The target is an EthD family reductase from a Gammaproteobacteria bacterium.

Target sequence: MLKVLVLVHRRPGLTHEEFTRGYRDEVGPAVAQNVPGVIRYAQNHHPQQRDGSDAPWDGVGELWLADLAAWQRVQEFAASPAGQAVVDLEAKYIDRSRMTILVCDEVVMKDDGAEMPRPPQPLPADSGGAGGTASGA

Starting nanobody, numbered sequentially along the chain: QVQLVESGGGLVQAGGSLRLSCAASGSSLSDYPVGWYRQAPGKQRDFLAVILINGVTGYADSVKGRFTISRDNAKNTAYLQMNSLKVEDTAVYYCAAMTPDEDYEVYWGQGTQVTVSS

The two are predicted to dock like this:
């Protein structure tokens, strides 16, 4: 299983609340509904350091992909007209010049089968902001 | 599978306007990104505009500010409003529904002719 991590900063001039709403409610659905080959997509909002202070990032996106071929299709999508529309939407909220993208091999060390903690579901979908194209494919 | 039928093409004078329609059957257009393309004789098919499933739009630079893509999910129809038409806009216009799944299939309409006279 391939994991893509996308560490994002809000665009200069946005409040945290403006960023959170746009990232969750506009970028999230666009990536979840339009980006090909994404098995699961999750956004991590308001990241905190171990001591409870704010992290340097405003959000962390996670994409689950089957393999490198799926990742290549995401990158090909990003170059397409539909992908460019997603990228332009991201640029309304995300400072793309400061985006960090990490392509990882995910190794699951524990899975107890229990329901994982997550925020109460006010979100329109089980996923949100772009890891690949939308958050920086 | 979705089937697409374009309409609204025709002859128009330069500076005029047309509205193209892309009626879908077999599936809901709300399930696809929808694009408009055109092809002039002897040229490759060019991208014009796209509307995503979440309603976000994108445009080619050559048509920004002149063309507007929209979608009416209740009528299962996408539109291309074309204003300030130029002779170089003369082409066959196609709508396309793009599957976001792994096979990337693109469903094309038959095309509608737009002719802009000077």
């Amino acid at each position: 299983m391939l994991k893509v991590l996308v560490l994002v900063h809000r665009r200069p001039g946005l409040t945290h609340e403006e960023f959170t709403r746009g990232y969750r409610d506009e970028v999230g659905p666009a990536v979840a509904q339009n980006v090909p080959g994404v098995i699961r997509y999750a956004q991590n909002h308001h990241p905190q350091q171990r001591d409870g202070s704010d992290a340097p990032w405003d959000g962390v996106g996670e994409l689950w992909l089957a393999d490198l071929a799926a990742w290549q299709r995401v990158q090909e999508f990003a170059a397409s007209p539909a992908g460019q529309a997603v990228v332009d939407l991201e640029a309304k909220y995300i400072d793309r010049s400061r985006m960090t993208i990490l392509v990882c091999d995910e190794v699951v060390m524990k899975d107890d089968g229990a329901e994982m903690p997550r925020p109460p579901q006010p979100l329109p979908a089980d996923s949100g902001g772009a890891g690949g194209t939308a958050s920086g494919a | 599978q979705v089937q697409l039928v374009e309409s609204g093409g025709g002859l128009v004078q330069a500076g005029g306007s047309l509205r193209l329609s892309c009626a879908a059957s077999g599936s809901s257009l709300s399930d696809y990104p929808v694009g408009w393309y055109r092809q002039a004789p002897g040229k490759q098919r060019d991208f014009l505009a796209v509307i995503l499933i979440n309603g976000v739009t994108g445009y080619a630079d050559s048509v920004k500010g002149r063309f507007t893509i929209s979608r009416d999910n209740a009528k299962n129809t996408a539109y291309l409003q074309m204003n300030s038409l130029k002779v170089e806009d003369t082409a066959v216009y196609y709508c396309a529904a793009m599957t976001p799944d792994e096979d990337y299939e693109v469903y094309w309409g038959q095309g509608t002719q737009v002719t802009v006279s000077s």

All structures and binding effects described here are computed predictions, not measurements.

The first candidate is G58K, in the binder's CDR2, where the glycine only grazes target A85. The mutant should bind the target far more avidly than the starting nanobody, and it becomes the working design. K58 packs against Q84 and A85 on a target helix and forms a salt bridge with D88, while binder N54 gains a hydrogen bond to target N34. The likely reason for the gain is that lysine spans a gap glycine leaves empty and ends in a charge complementary to D88.

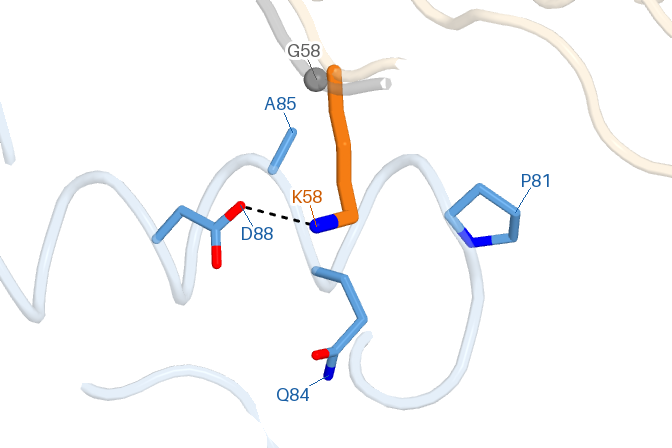
G58K beside target P81, Q84, A85 and D88, with the old residue in gray, the new side chain in orange and target residues in blue. Here and below, any dashes link polar atoms that lie close in one sampled model; some don't hold up in repeat predictions, and the text doesn't count them.

K58L replaces that lysine, which lies along target Q84 and A85 and pairs with D88. Modelled in complex with the target, the variant is seemingly a much weaker binder, so K58 stays. Leucine still packs on Q84 and A85 and adds P81, but it cannot form the salt bridge. This suggests that nonpolar contact with the helix is a poor substitute for the charge pair.

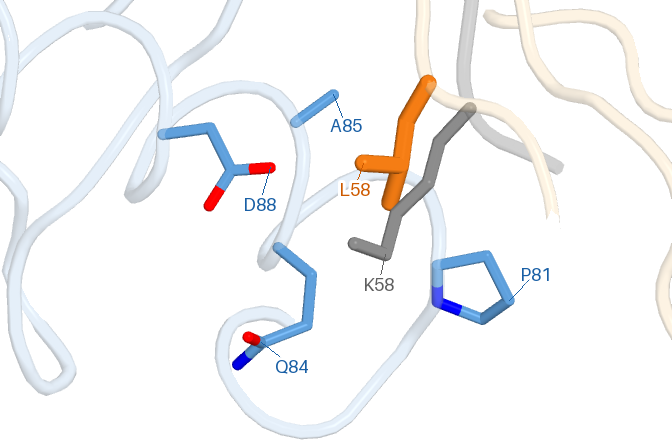
K58L with target P81, Q84, A85 and D88.

E102A alters a CDR3 glutamate whose contact with target R73 is a backbone hydrogen bond. The prediction places it above the working design, and the mutation is carried forward alongside G58K. A102 only brushes G37 and R73, so its contacts do not explain the gain. The glutamate had no salt bridge to lose, and removing a flexible, charged side chain may simply help the loop settle against the target.

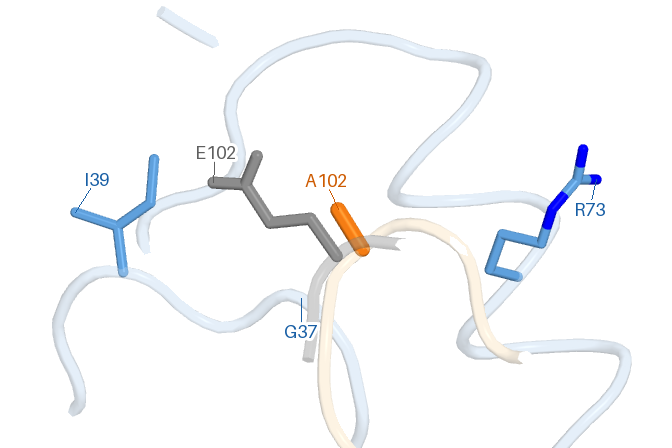
E102A with target G37, I39 and R73.

K58N puts a shorter, neutral, polar side chain in place of the lysine that touches target Q84, A85 and D88. In the model it appears to impair binding severely, and it is not kept. The complex has no reliable predicted arrangement, so no new contacts can be assigned. Asparagine can donate hydrogen bonds, but it probably lacks both the reach and the charge to engage D88 as lysine does.

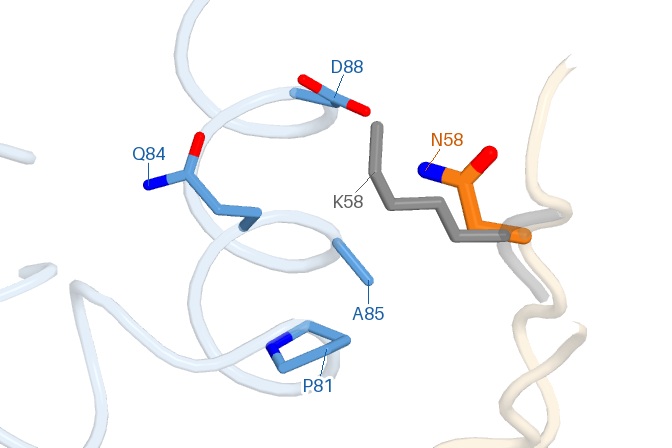
K58N laid onto the working design's pose, with target P81, Q84, A85 and D88.

I53H changes a CDR2 isoleucine that packs on the helical target residues Q33 and N34 and makes a backbone hydrogen bond to N34. The mutant should bind much less avidly than the working design, which keeps I53. Histidine retains the backbone bond, packs on Q33 and adds a hydrogen bond to it, and binder P100 picks up contact with N34. However, position 53 no longer packs on N34, and neighbouring binder N54 loses both its contact with A30 and its hydrogen bond to N34. The new polar contact seems to cost more in the surrounding loop than it returns.

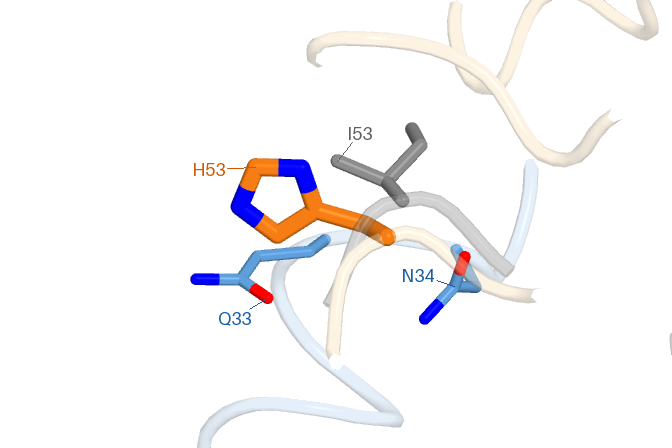
I53H with target Q33 and N34.

L52P falls on the adjacent CDR2 leucine, which rests against target N34, A82, A85 and V86. The modelled variant looks like a far weaker binder and is set aside. Its placement on the target is too uncertain to yield contacts. Proline probably cannot fill the largely nonpolar patch that leucine covers, and its ring may distort the backbone leading into I53 and N54.

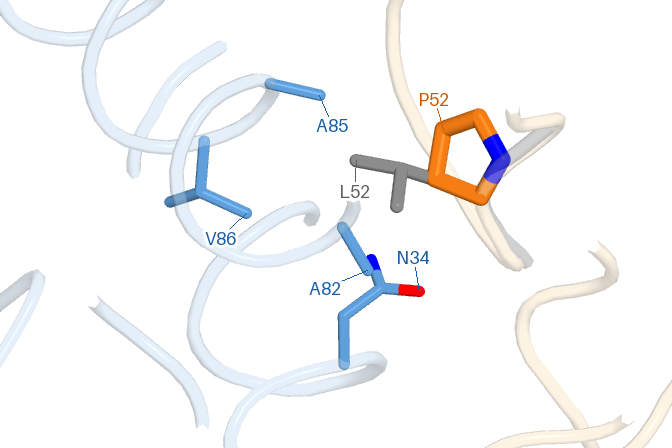
L52P laid onto the working design's pose, with target N34, A82, A85 and V86.

M98V shortens a CDR3 methionine that makes only glancing contact with target A82. It is predicted to rank below the working design, so M98 remains. Valine has no consistent contact with the target. So small a change at the interface does not readily explain the loss, though methionine may support the shape of CDR3 in a way that a short, branched side chain cannot.

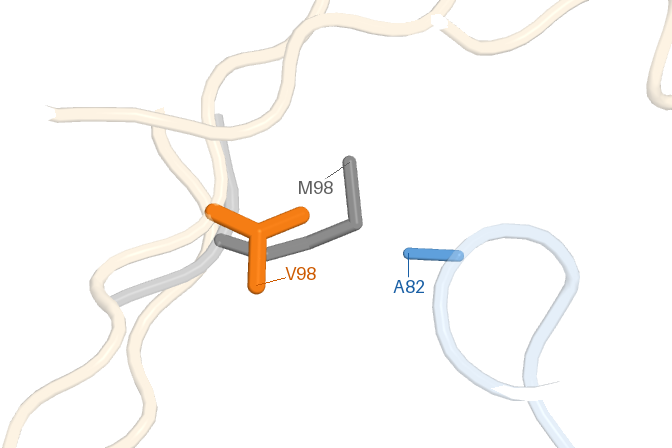
M98V with target A82.

Y104S removes a CDR3 aromatic ring that, in the working design, packs against target loop residue P36 and helical residues R73, E76 and F77. The modelled effect is weaker binding, and the tyrosine is retained. Serine makes only faint contact with P36 and R73. It keeps a hydroxyl group but is presumably too small to cover the surface the ring occupied.

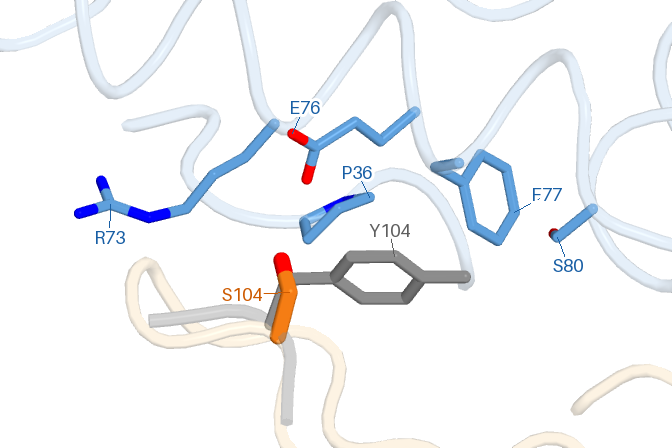
Y104S with target P36, R73, E76, F77 and S80.

K58T returns to the CDR2 lysine that packs on target Q84 and A85 and bridges to D88. This mutant is expected to bind far less avidly than the working design and is dropped. The model cannot place it on the target with confidence. Like leucine and asparagine, threonine is shorter than lysine and uncharged, which strengthens the inference that this position needs a positive charge within reach of D88.

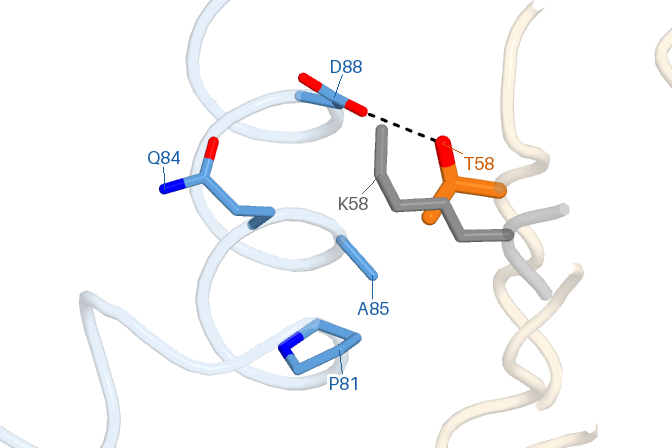
K58T laid onto the working design's pose, with target P81, Q84, A85 and D88.

Y104E puts an acidic side chain where the tyrosine meets target P36, R73, E76 and F77. In the modelled complex the variant is seemingly a much poorer binder, so Y104 stays. The glutamate finds no lasting contact, even with R73, and binder P100 loses its backbone hydrogen bond to target G37. A carboxylate is probably ill suited to a partly nonpolar site that already holds E76, and the disturbance seems to spread along CDR3.

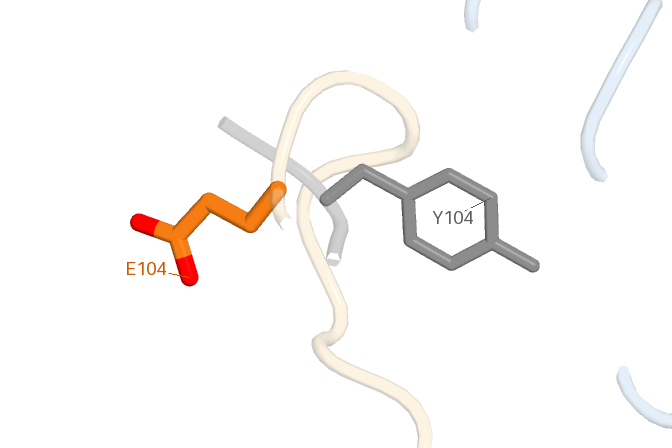
Y104E, with the earlier binder laid onto the new pose and no target residue near enough to be drawn.

Y104L offers an aliphatic side chain in place of the ring on target P36, R73, E76 and F77. The calculation puts it below the working design, and it is not adopted. Leucine touches the same target residues as tyrosine, and binder P33 in CDR1 gains contact with A82, so the contacts alone do not account for the drop. A broad, flat ring may fit against the proline and phenylalanine more closely than a branched chain does.

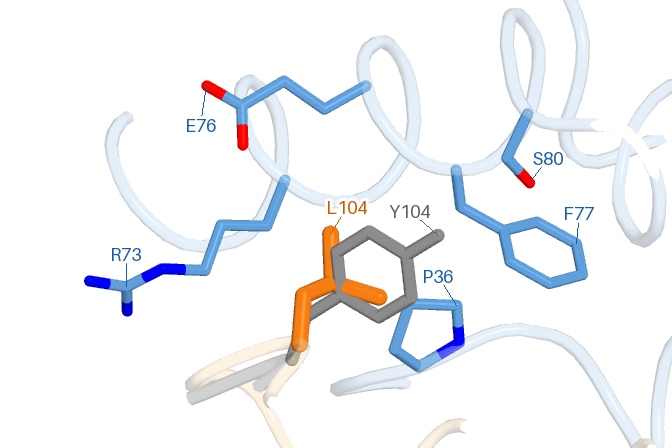
Y104L with target P36, R73, E76, F77 and S80.

L52W enlarges the CDR2 residue that sits against target N34, A82, A85 and V86. It appears in the model to weaken binding sharply, and L52 is kept. No dependable pose emerges. The indole is probably too bulky for the space between these helical residues. Taken with L52P, the result suggests that this site is selective about shape as well as hydrophobicity.

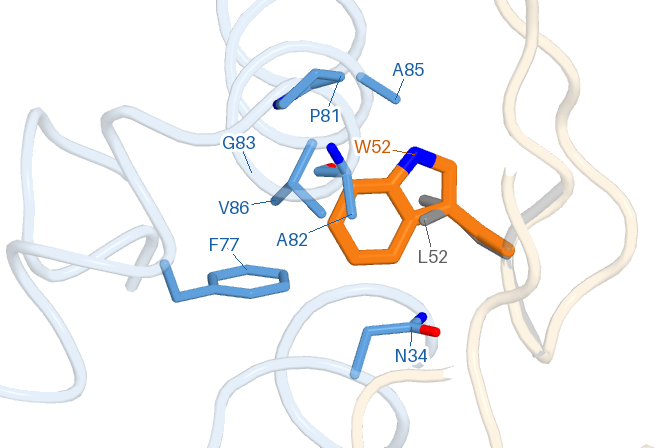
L52W laid onto the working design's pose, with target N34, F77, P81, A82, G83, A85 and V86.

Y104D introduces a short acidic residue at the tyrosine that covers target P36, R73, E76 and F77. The mutant should bind far less avidly than the working design, which is left unchanged. The aspartate lies close to the like charge of E76, and the backbone bond from binder P100 to target G37 is again lost. Both acids fare worse than serine or leucine in these predictions, consistent with a penalty for negative charge on top of the loss of the ring.

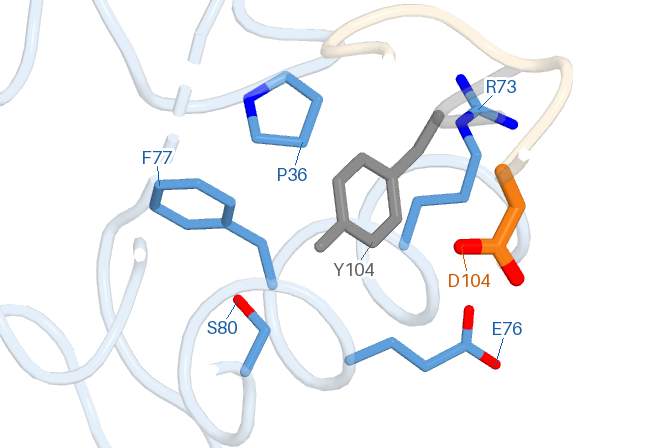
Y104D with target P36, R73, E76, F77 and S80.

V50R replaces a small CDR2 valine that packs on target A82. Modelled with the target, the variant seems a much weaker binder and is not taken forward. Its binding pose is unresolved. Arginine likely crowds this close nonpolar contact and brings a charge that A82 cannot satisfy, whereas the lysine at position 58 has an acidic partner.

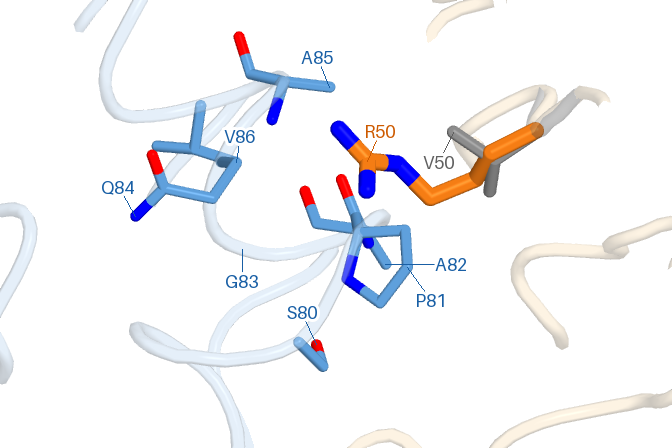
V50R laid onto the working design's pose, with target S80, P81, A82, G83, Q84, A85 and V86.

P100Y changes the CDR3 proline whose backbone hydrogen-bonds to the backbone of target G37. The prediction puts it far below the working design, so the proline stays. Tyrosine packs on P36, F77 and S80, and binder P33 gains contact with A82, but the bond to G37 is gone. The large ring may pull the loop out of register, and it could compete with binder Y104 for P36 and F77.

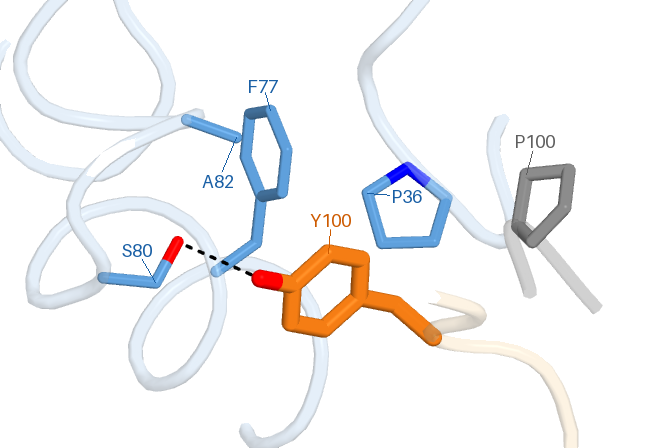
P100Y, with the earlier binder laid onto the new pose, and target P36, F77, S80 and A82.

P100T puts a small polar residue at the same proline, the backbone partner of target G37. In the model it appears to enhance binding, and it joins the working design. Threonine preserves the bond to G37 and also packs on N34. Unlike tyrosine, it seems compact enough to add contact without displacing the loop.

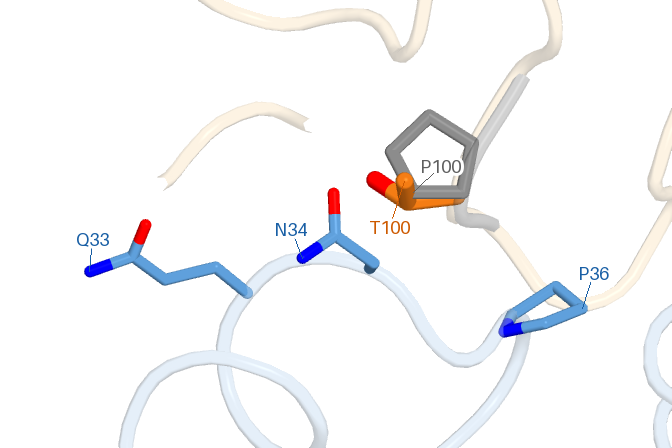
P100T with target Q33, N34 and P36.

The best design overall is G58K/E102A/P100T, which has a confidently modelled interface and is predicted to bind far better than the starting nanobody.

Final sequence: QVQLVESGGGLVQAGGSLRLSCAASGSSLSDYPVGWYRQAPGKQRDFLAVILINGVTKYADSVKGRFTISRDNAKNTAYLQMNSLKVEDTAVYYCAAMTTDADYEVYWGQGTQVTVSS

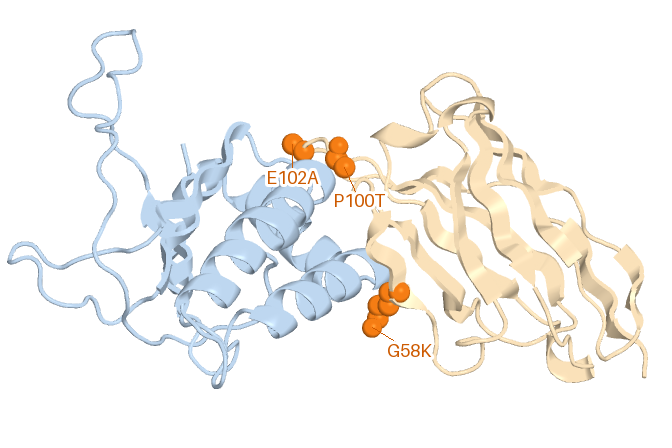
The final complex, with the target in pale blue, the binder in pale orange and the side chains that differ from the start as orange spheres.

Against this target, the predictions favor a CDR2 that fits closely onto the helical surface. Binder position 58 wants a long, positive side chain, with lysine reaching over target Q84 and A85 to D88. Compact nonpolar residues suit positions 50 and 52, around target A82 and A85, next to the contact between framework F47 and target P81. Binder I53 and N54 hold target Q33 and N34 through packing and hydrogen bonds.

In CDR3, the predictions favor tyrosine at 104 against target P36, R73, E76 and F77, a small residue such as threonine at 100, alanine over glutamate at 102, and methionine over valine at 98. The loop's backbone matters too, with T100 and D101 bonding to target G37 and D103 to R73. The changes to avoid are shorter neutral residues at 58, arginine at 50, proline or tryptophan at 52, histidine at 53, a bulky ring at 100 and, at 104, loss of the ring, especially to an acid. An added contact is no predicted advantage when it costs the salt bridge to D88 or the hydrogen bonds to N34 and G37.